# Tuning a minibinder against the bacterial ATP synthase epsilon chain

The target was the epsilon chain of bacterial ATP synthase.

Target sequence: MNETQALQFELVSPEEKLVSEPVKMAVIPGEEGELGIGAQHASLVASLKPGVVTLHKDSTNEAPRKIFITGGFADITSTNCTILAEEAIDVTKLDQAKIEQDIKDLQEDMSMASEPLDKKRIQRKIDLAKAKISALTGKIVL

Starting binder sequence: SRREAAEKFAGMVSRLIEDPGTTDETLASFTRAVARFLKGRAREFLELLREEVRELIEKYRDDPRAVAFARGLLRAIEEELRRQ

Predicted complex (target, then binder):
Amino acid sequence: MNETQALQFELVSPEEKLVSEPVKMAVIPGEEGELGIGAQHASLVASLKPGVVTLHKDSTNEAPRKIFITGGFADITSTNCTILAEEAIDVTKLDQAKIEQDIKDLQEDMSMASEPLDKKRIQRKIDLAKAKISALTGKIVL
Amino acid sequence: SRREAAEKFAGMVSRLIEDPGTTDETLASFTRAVARFLKGRAREFLELLREEVRELIEKYRDDPRAVAFARGLLRAIEEELRRQ
């Protein structure tokens, strides 16, 4: 049966269901490292860090679908992978130039911040923006 | 959909409780991740999560480890509701 080779993938946030489709494999950003999930994977619930979910379809001719998430949870079974995401955006909708400008603006905001809580919030935004650039370019941004 | 997300969350909690391989460290790490996830969520969604966790506490009432874990999750949800 072809179903033993297909993984049913869902990506859900509280505001919307972003993805619901069969895939060959999903690569997801687990907090303890990347996880490659295919059909018949052992059951697992994993916490996810900011990063890219990559969905590999049935054909090697299809480009993988990439979705950036800010964090969340994955519920993995032998037939299903469900991600409950904090926030998610298809990488094709990211605007690199705007994100690079946002980083510059955030760095200026950091230089003017005096309260530790404000600095922490700004640093998180910077880290997320850099992770988005890394998702677009395939390179780590320091 | 907020209701679907709350139901998926509850399923994940049940699977952690029922998996004999789940360590206390995993439960603690999951609870910390939940606290991050809850920040800034709509009140309606937090209320749905609260209801789901209350149901899990009742479902696993004879399992002290599960109850302690679920009460920690409930506490995190209620703290965020109070902040809002």

Every structure and every effect on binding described here was computed rather than measured.

## Candidate 1: R2Y/A33N

In the starting binder, Arg2 on helix 1 rested against target Pro14, shared a backbone hydrogen bond with it, and formed a salt bridge with target Glu15. Ala33 on helix 2 touched target Phe73. Swapped into this design, R2Y/A33N boosted predicted binding, and the candidate became the parent sequence for further mutations.

Tyr2 kept the Pro14 interactions and lay against Glu15, which now paired with binder Arg41. Asn33 stayed on Phe73 and added hydrogen bonds to target Glu31 and Ser47. Either the aromatic packing or the new polar contacts could have helped, but the mutations were not tested separately.

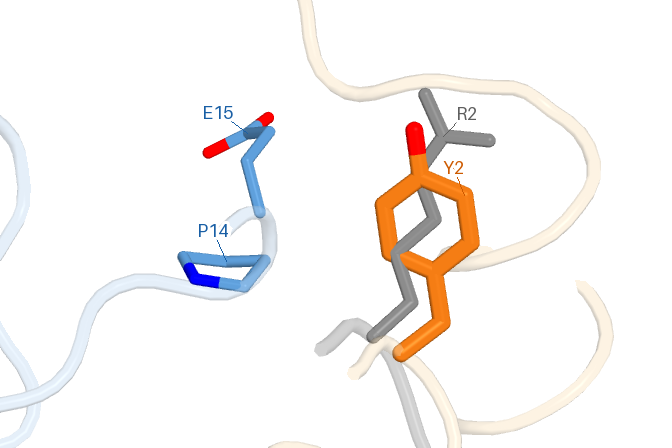
R2Y is shown with the old side chain in gray, the new one in orange, and target Pro14 and Glu15 in blue. Only one of the repeated predictions is pictured each time, with dashes for its possible hydrogen bonds; some don't hold up in repeat predictions, and the text doesn't count them.

## Candidate 2: L16E

Binder Leu16, on helix 1, made a hydrophobic contact with target Val45. The model estimated that L16E greatly diminished binding, so the parent sequence was kept.

No reliable pose emerged. A plausible reason was that glutamate removed nonpolar packing while bringing a negative charge near target Asp75.

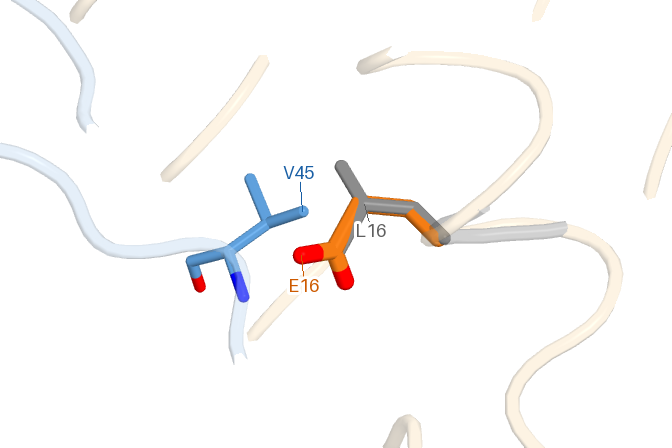
L16E is overlaid on the parent's pose beside target Val45.

## Candidate 3: N33E

Binder Asn33 hydrogen-bonded to target Glu31 and Ser47 and leaned on Phe73. In this binder, N33E raised predicted affinity, and it was carried forward.

Glu33 still touched Phe73, but it lost the hydrogen bonds and sat near the like charge of Glu31. Elsewhere, binder Arg15 gained contact with target Val45. These contacts did not readily explain the improvement.

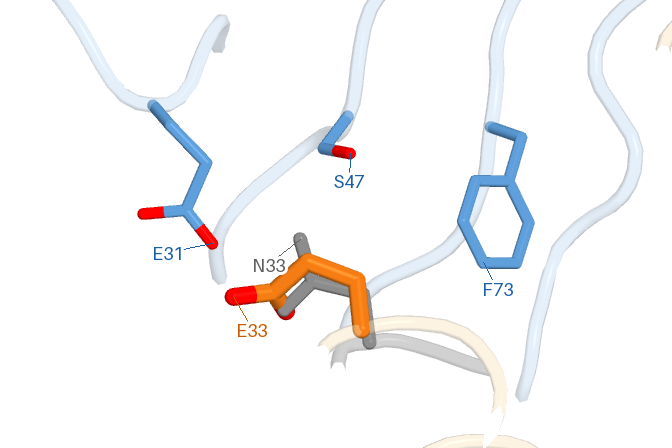
N33E is shown with target Glu31, Ser47 and Phe73.

## Candidate 4: F9M

Phe9, on the binder's first helix, sat against target Leu84. When the F9M variant was assessed, its computed binding was on par with that of the parent sequence, which stayed in place.

Met9 reached target Phe73 as well as Leu84, and binder Phe37 picked up target Ala85. A flexible hydrophobic chain apparently could stand in for the ring, although the extra contacts brought no clear benefit.

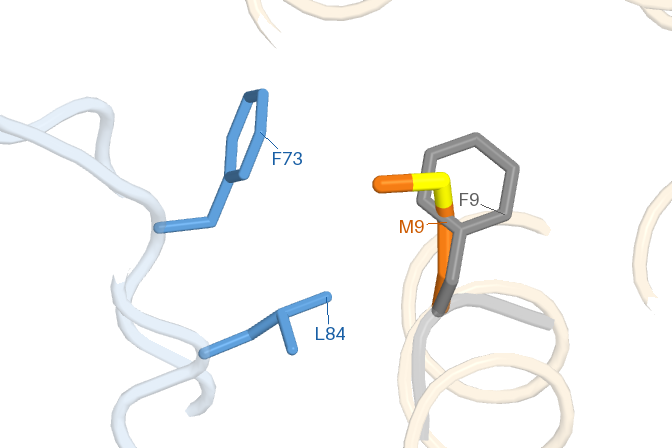
F9M is shown beside target Phe73 and Leu84.

## Candidate 5: E33N/R41Q

Binder Glu33 lay on target Phe73, near Glu31. Arg41, in a binder loop, touched target Pro14 and Glu86, hydrogen-bonded to the Glu86 backbone and formed a salt bridge with Glu15. With E33N/R41Q, modelled binding was diminished, and the pair was dropped.

Asn33 recovered its hydrogen bonds to target Glu31 and Ser47, while the shorter, neutral Gln41 only grazed Pro14 and Glu86. Asparagine had already fared worse than glutamate at position 33, so the cost of losing Arg41, if any, remained unknown.

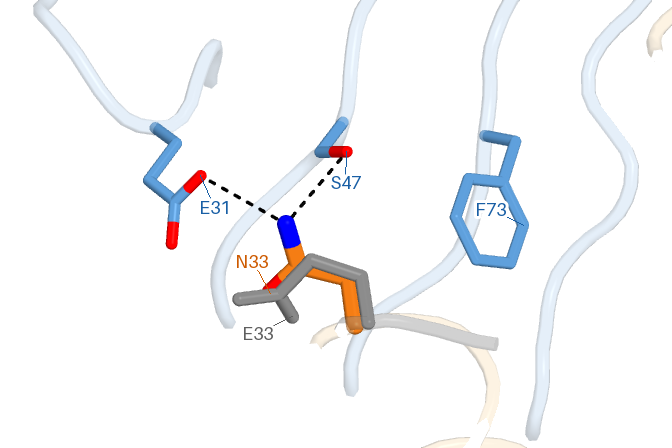
E33N is shown with target Glu31, Ser47 and Phe73.

## Candidate 6: F30K/E33K

On helix 2 of the binder, Phe30 covered target Val45 and Phe73, and Glu33 also touched Phe73. F30K/E33K was predicted to give a far poorer binder than the parent sequence and was set aside.

Lys30 hydrogen-bonded to target Ser47 and the Val45 backbone, and Lys33 formed a salt bridge with target Glu31. These polar gains probably could not replace an aromatic ring on a hydrophobic patch, though the charge reversal at position 33 may also have mattered.

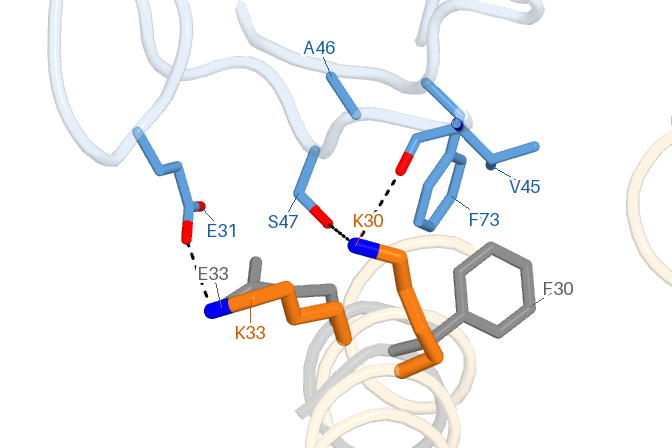
F30K and E33K are shown with target Glu31, Val45, Ala46, Ser47 and Phe73.

## Candidate 7: F9Y

This mutation added a hydroxyl to binder Phe9, the ring against target Leu84. Placed in the parent sequence, F9Y impaired predicted binding and was not retained.

Tyr9 touched target Phe73 and Leu84, and new contacts appeared elsewhere. However, binder Tyr2 lost its backbone hydrogen bond to target Pro14, binder Glu4 its salt bridge to target Lys17, and binder Val34 its contact with Phe73. Since methionine was tolerated, the hydroxyl's polarity or added length probably suited this nonpolar site poorly.

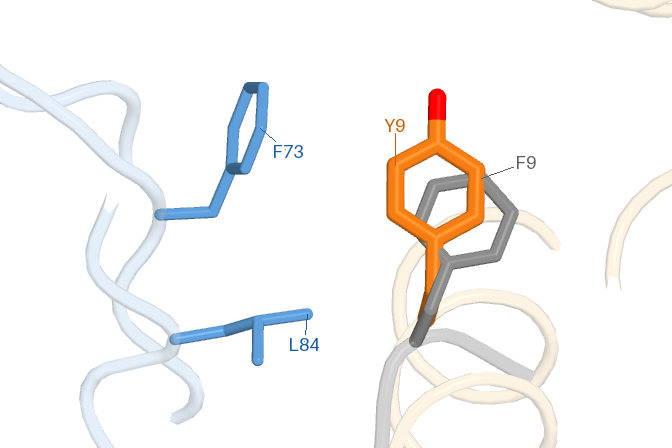
F9Y is shown beside target Phe73 and Leu84.

## Candidate 8: Y2E/E33Q

Binder Tyr2 lay along target Pro14 and Glu15, while binder Glu33 sat on target Phe73 near Glu31. The model estimated that Y2E/E33Q diminished binding, leaving the parent sequence unchanged.

Glu2 kept the Pro14 interactions but lost Glu15, possibly through charge repulsion. Gln33 hydrogen-bonded to Glu31 and touched target Ser47 and Phe73. Either mutation could have been responsible.

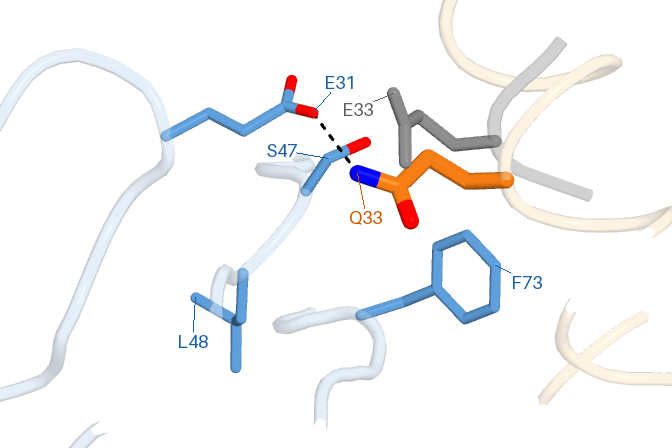
E33Q is shown with target Glu31, Ser47, Leu48 and Phe73.

## Candidate 9: A5G

The methyl group of binder Ala5, on helix 1, nestled against target Pro14. Removing it with A5G sharply lowered predicted affinity, so alanine stayed.

Gly5 merely brushed target Val12 and Leu84. Binder Met12 lost target Val45, and binder Arg41 lost target Pro14 and Glu15. Glycine likely left a packing gap, and its flexibility may also have destabilized the helix.

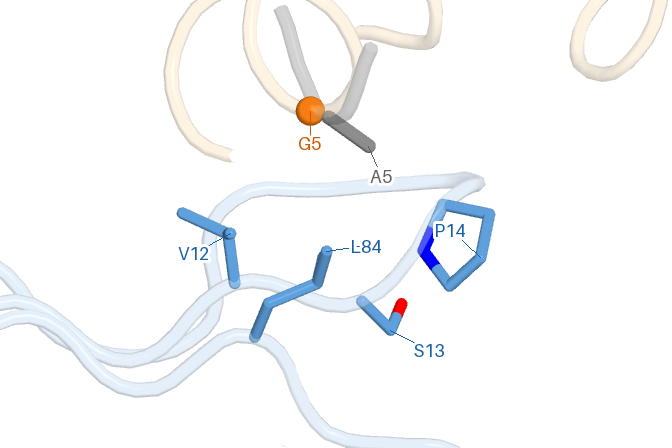
A5G is shown with target Val12, Ser13, Pro14 and Leu84.

## Candidate 10: F45L

Binder Phe45 reached target Pro14 from helix 3. The F45L variant's computed binding was much weaker than that of the parent sequence, and it was discarded.

The complex could not be modelled with confidence, so any explanation was tentative. Aromatic rings often stack well on proline, and leucine may have lacked the necessary reach and flat face.

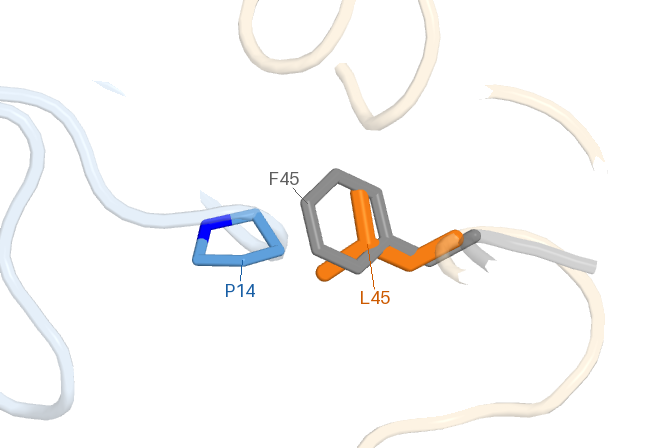
F45L is overlaid on the parent's pose next to target Pro14.

## Candidate 11: E4K/R15E

On helix 1, binder Glu4 paired with target Lys17 and lay near Glu10. Binder Arg15 touched target Val45 and formed a salt bridge with Asp75. When E4K/R15E reversed both charges, modelled binding was greatly diminished, and neither mutation was kept.

There was no trustworthy pose to inspect. Each reversal could have turned a salt bridge into a repulsion, but their effects could not be separated.

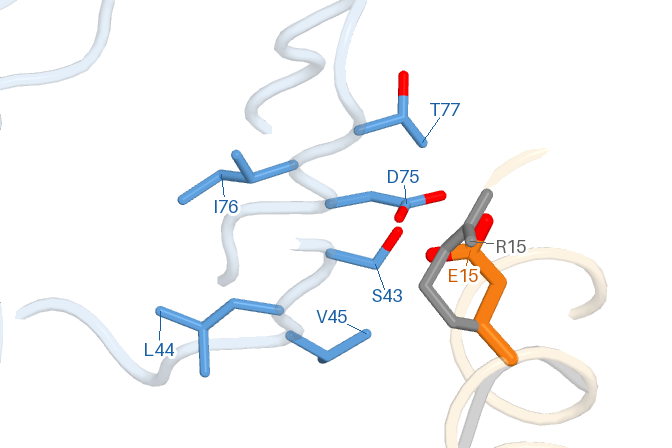
R15E is overlaid on the parent's pose near target Ser43 to Val45 and Asp75 to Thr77.

## Candidate 12: F30I/E33K

Binder Phe30 spanned target Val45 and Phe73, with binder Glu33 alongside it on Phe73. F30I/E33K was expected to bind far more poorly than the parent sequence and went no further.

Ile30 touched only Phe73, and binder Arg15 also lost Val45. Lys33 again paired with target Glu31. Reduced coverage of Val45 was a plausible cause, but both Phe30 replacements came with E33K, so the lysine might instead have driven both losses.

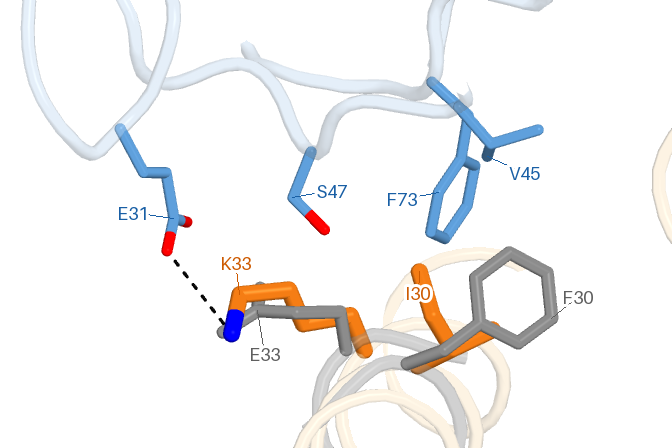
F30I and E33K are shown with target Glu31, Val45, Ser47 and Phe73.

## Candidate 13: R15M

Binder Arg15, which lay against target Val45 and paired with Asp75, was now mutated alone. Introduced into the parent sequence, R15M severely impaired predicted binding, and arginine was retained.

The binder's placement was too uncertain to assign contacts. Methionine preserves a long side chain without the charge, which suggested that the parent's pose depended on the polar interaction with Asp75.

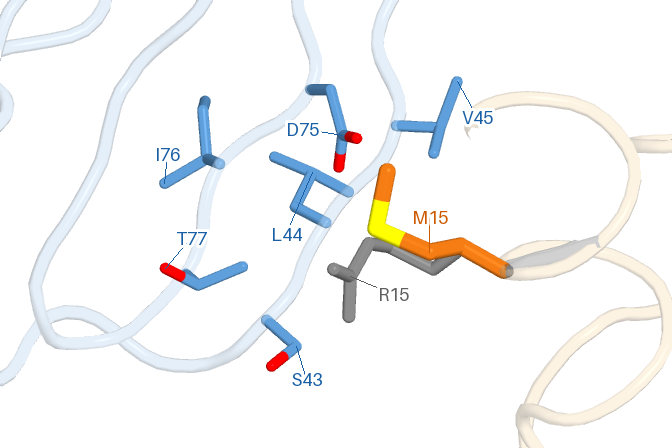
R15M is overlaid on the parent's pose near target Ser43 to Val45 and Asp75 to Thr77.

## Candidate 14: M12F

Binder Met12, on helix 1, fitted among target Val45, Phe73 and Asp75. By the model's estimate, M12F diminished binding, so the parent sequence stood.

Phe12 kept Phe73 and Asp75 but exchanged Val45 for target Leu84. The rigid, bulkier ring probably followed this surface less well than methionine.

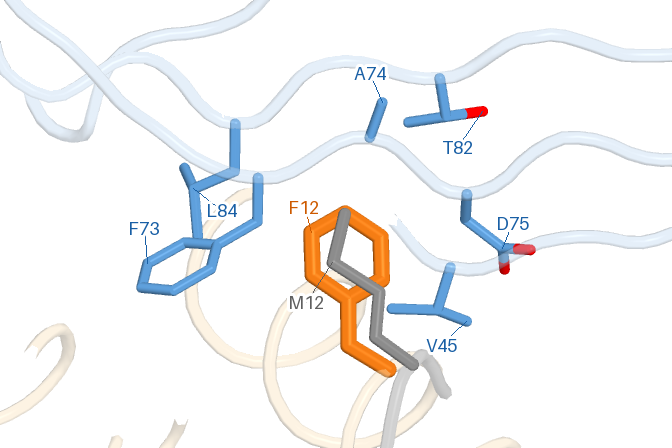
M12F is shown with target residues including Val45, Phe73, Asp75 and Leu84.

## Candidate 15: L16R

Binder Leu16 still rested on target Val45. Changing it with L16R raised predicted affinity, and this candidate became the parent sequence.

Arg16 formed a salt bridge with target Asp75 and hydrogen-bonded to Ser43 and the Ile76 backbone. The binder also shifted, bringing its Lys8 onto target Val12 and its Met12 onto target Thr82 and Leu84. Binder Tyr2 gave up its backbone hydrogen bond to target Pro14, and binder Glu4 parted from target Lys17. Complementing the charge of Asp75 likely helped, consistent with the opposite result for glutamate here.

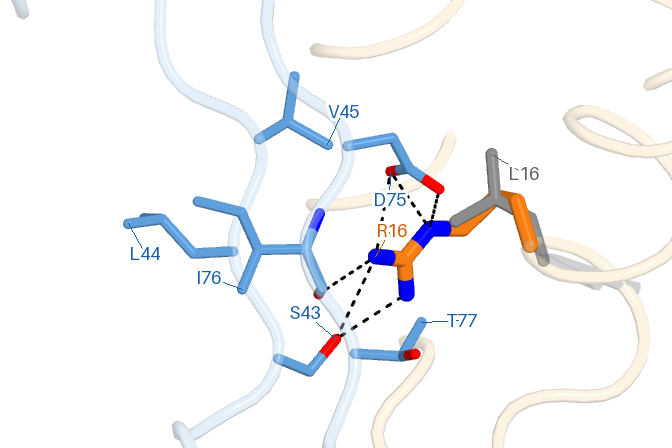
L16R is shown near target Ser43 to Val45 and Asp75 to Thr77, with the old binder overlaid on the new pose.

## Candidate 16: F37R

Binder Phe37, on helix 2, lay across target Pro14, Leu84, Ala85 and Glu86. Computed binding of the F37R variant was far weaker than that of the parent sequence, and it was rejected.

Arg37 instead formed a salt bridge with target Glu10, and the pose moved. Binder Phe30 lost target Val45, and binder Arg36 lost its salt bridge with target Glu31. The new charge pair apparently could not make up for the ring's broad packing.

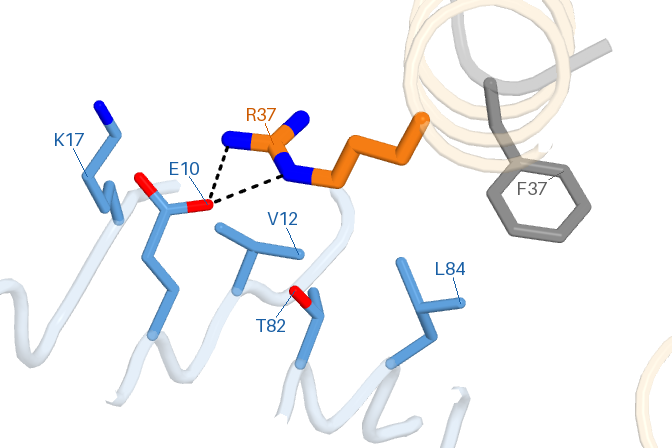
F37R is shown near target Glu10, Val12, Lys17, Thr82 and Leu84, with the old binder overlaid on the new pose.

## Candidate 17: E4M/M12L

Binder Glu4 now only skimmed target Leu18, while binder Met12 contacted target Phe73, Asp75, Thr82 and Leu84. Modelled binding was essentially unaffected by E4M/M12L, and the parent sequence was kept.

Met4 settled against Leu18, whereas Leu12 held Asp75 and Thr82 but lost Phe73 and Leu84. A gain may have offset a loss, or both mutations may have been nearly neutral.

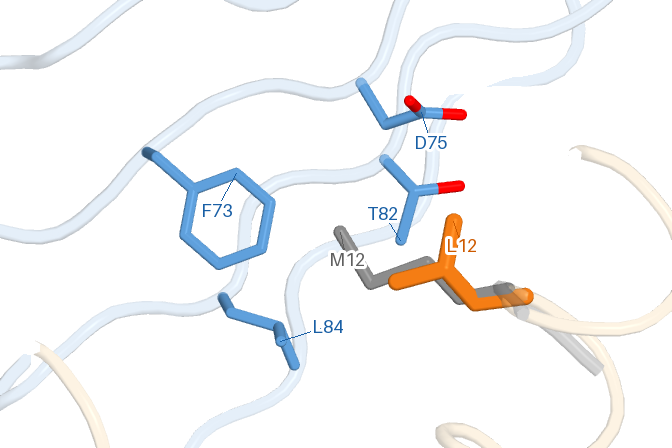
M12L is shown with target Phe73, Asp75, Thr82 and Leu84.

## Candidate 18: R15Q

In the pose adopted after L16R, binder Arg15 paired with target Glu10, touched Asn80 and hydrogen-bonded to Thr82. R15Q was predicted to be on par with the parent sequence and was not carried forward.

Gln15 lost the salt bridge but kept the Asn80 and Thr82 interactions. The contrast with R15M suggested that this charge mattered less once binder Arg16 had taken over target Asp75, although glutamine can also make hydrogen bonds that methionine cannot.

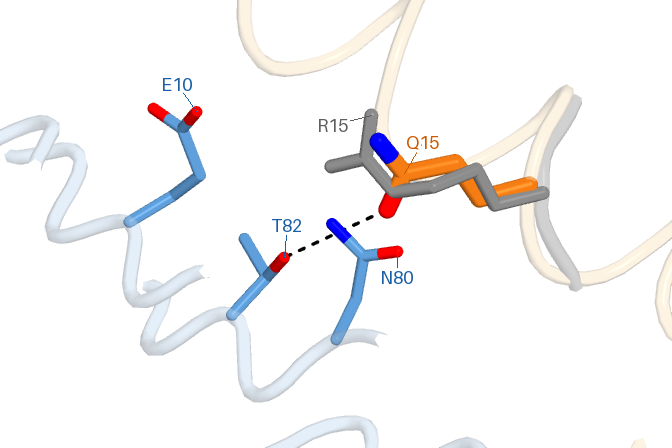
R15Q is shown with target Glu10, Asn80 and Thr82.

## What this target wanted from a binder

The best design was candidate 15, which carried R2Y/L16R/A33E relative to the start. It had a confidently modelled interface and far better predicted binding than the starting design.

Final binder sequence: SYREAAEKFAGMVSRRIEDPGTTDETLASFTREVARFLKGRAREFLELLREEVRELIEKYRDDPRAVAFARGLLRAIEEELRRQ

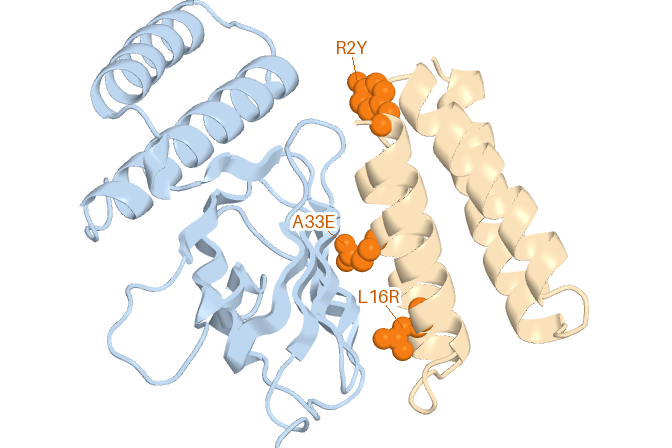
The final complex is shown with the target in pale blue, the binder in pale orange, and side chains that differ from the start as orange spheres.

The predictions favored hydrophobic coverage of target Pro14, Val45, Phe73 and Leu84. On the binder, that meant alanine at position 5, phenylalanine at 37 and 45, phenylalanine or methionine at 9, and a flexible methionine at 12. Phe30 probably belonged in this group, though it was never mutated alone.

Around that core, they favored an arginine paired with target Asp75, best supplied from binder position 16, after which position 15 tolerated glutamine. Glutamate was preferred to asparagine at 33 for unclear reasons, while the contribution of binder Tyr2 was never isolated.

They disfavored glycine at binder position 5, tyrosine at 9, phenylalanine at 12, glutamate at 16, arginine at 37 and leucine at 45, as well as leaving target Asp75 without a positive partner. New salt bridges or hydrogen bonds did not rescue candidates that gave up aromatic packing.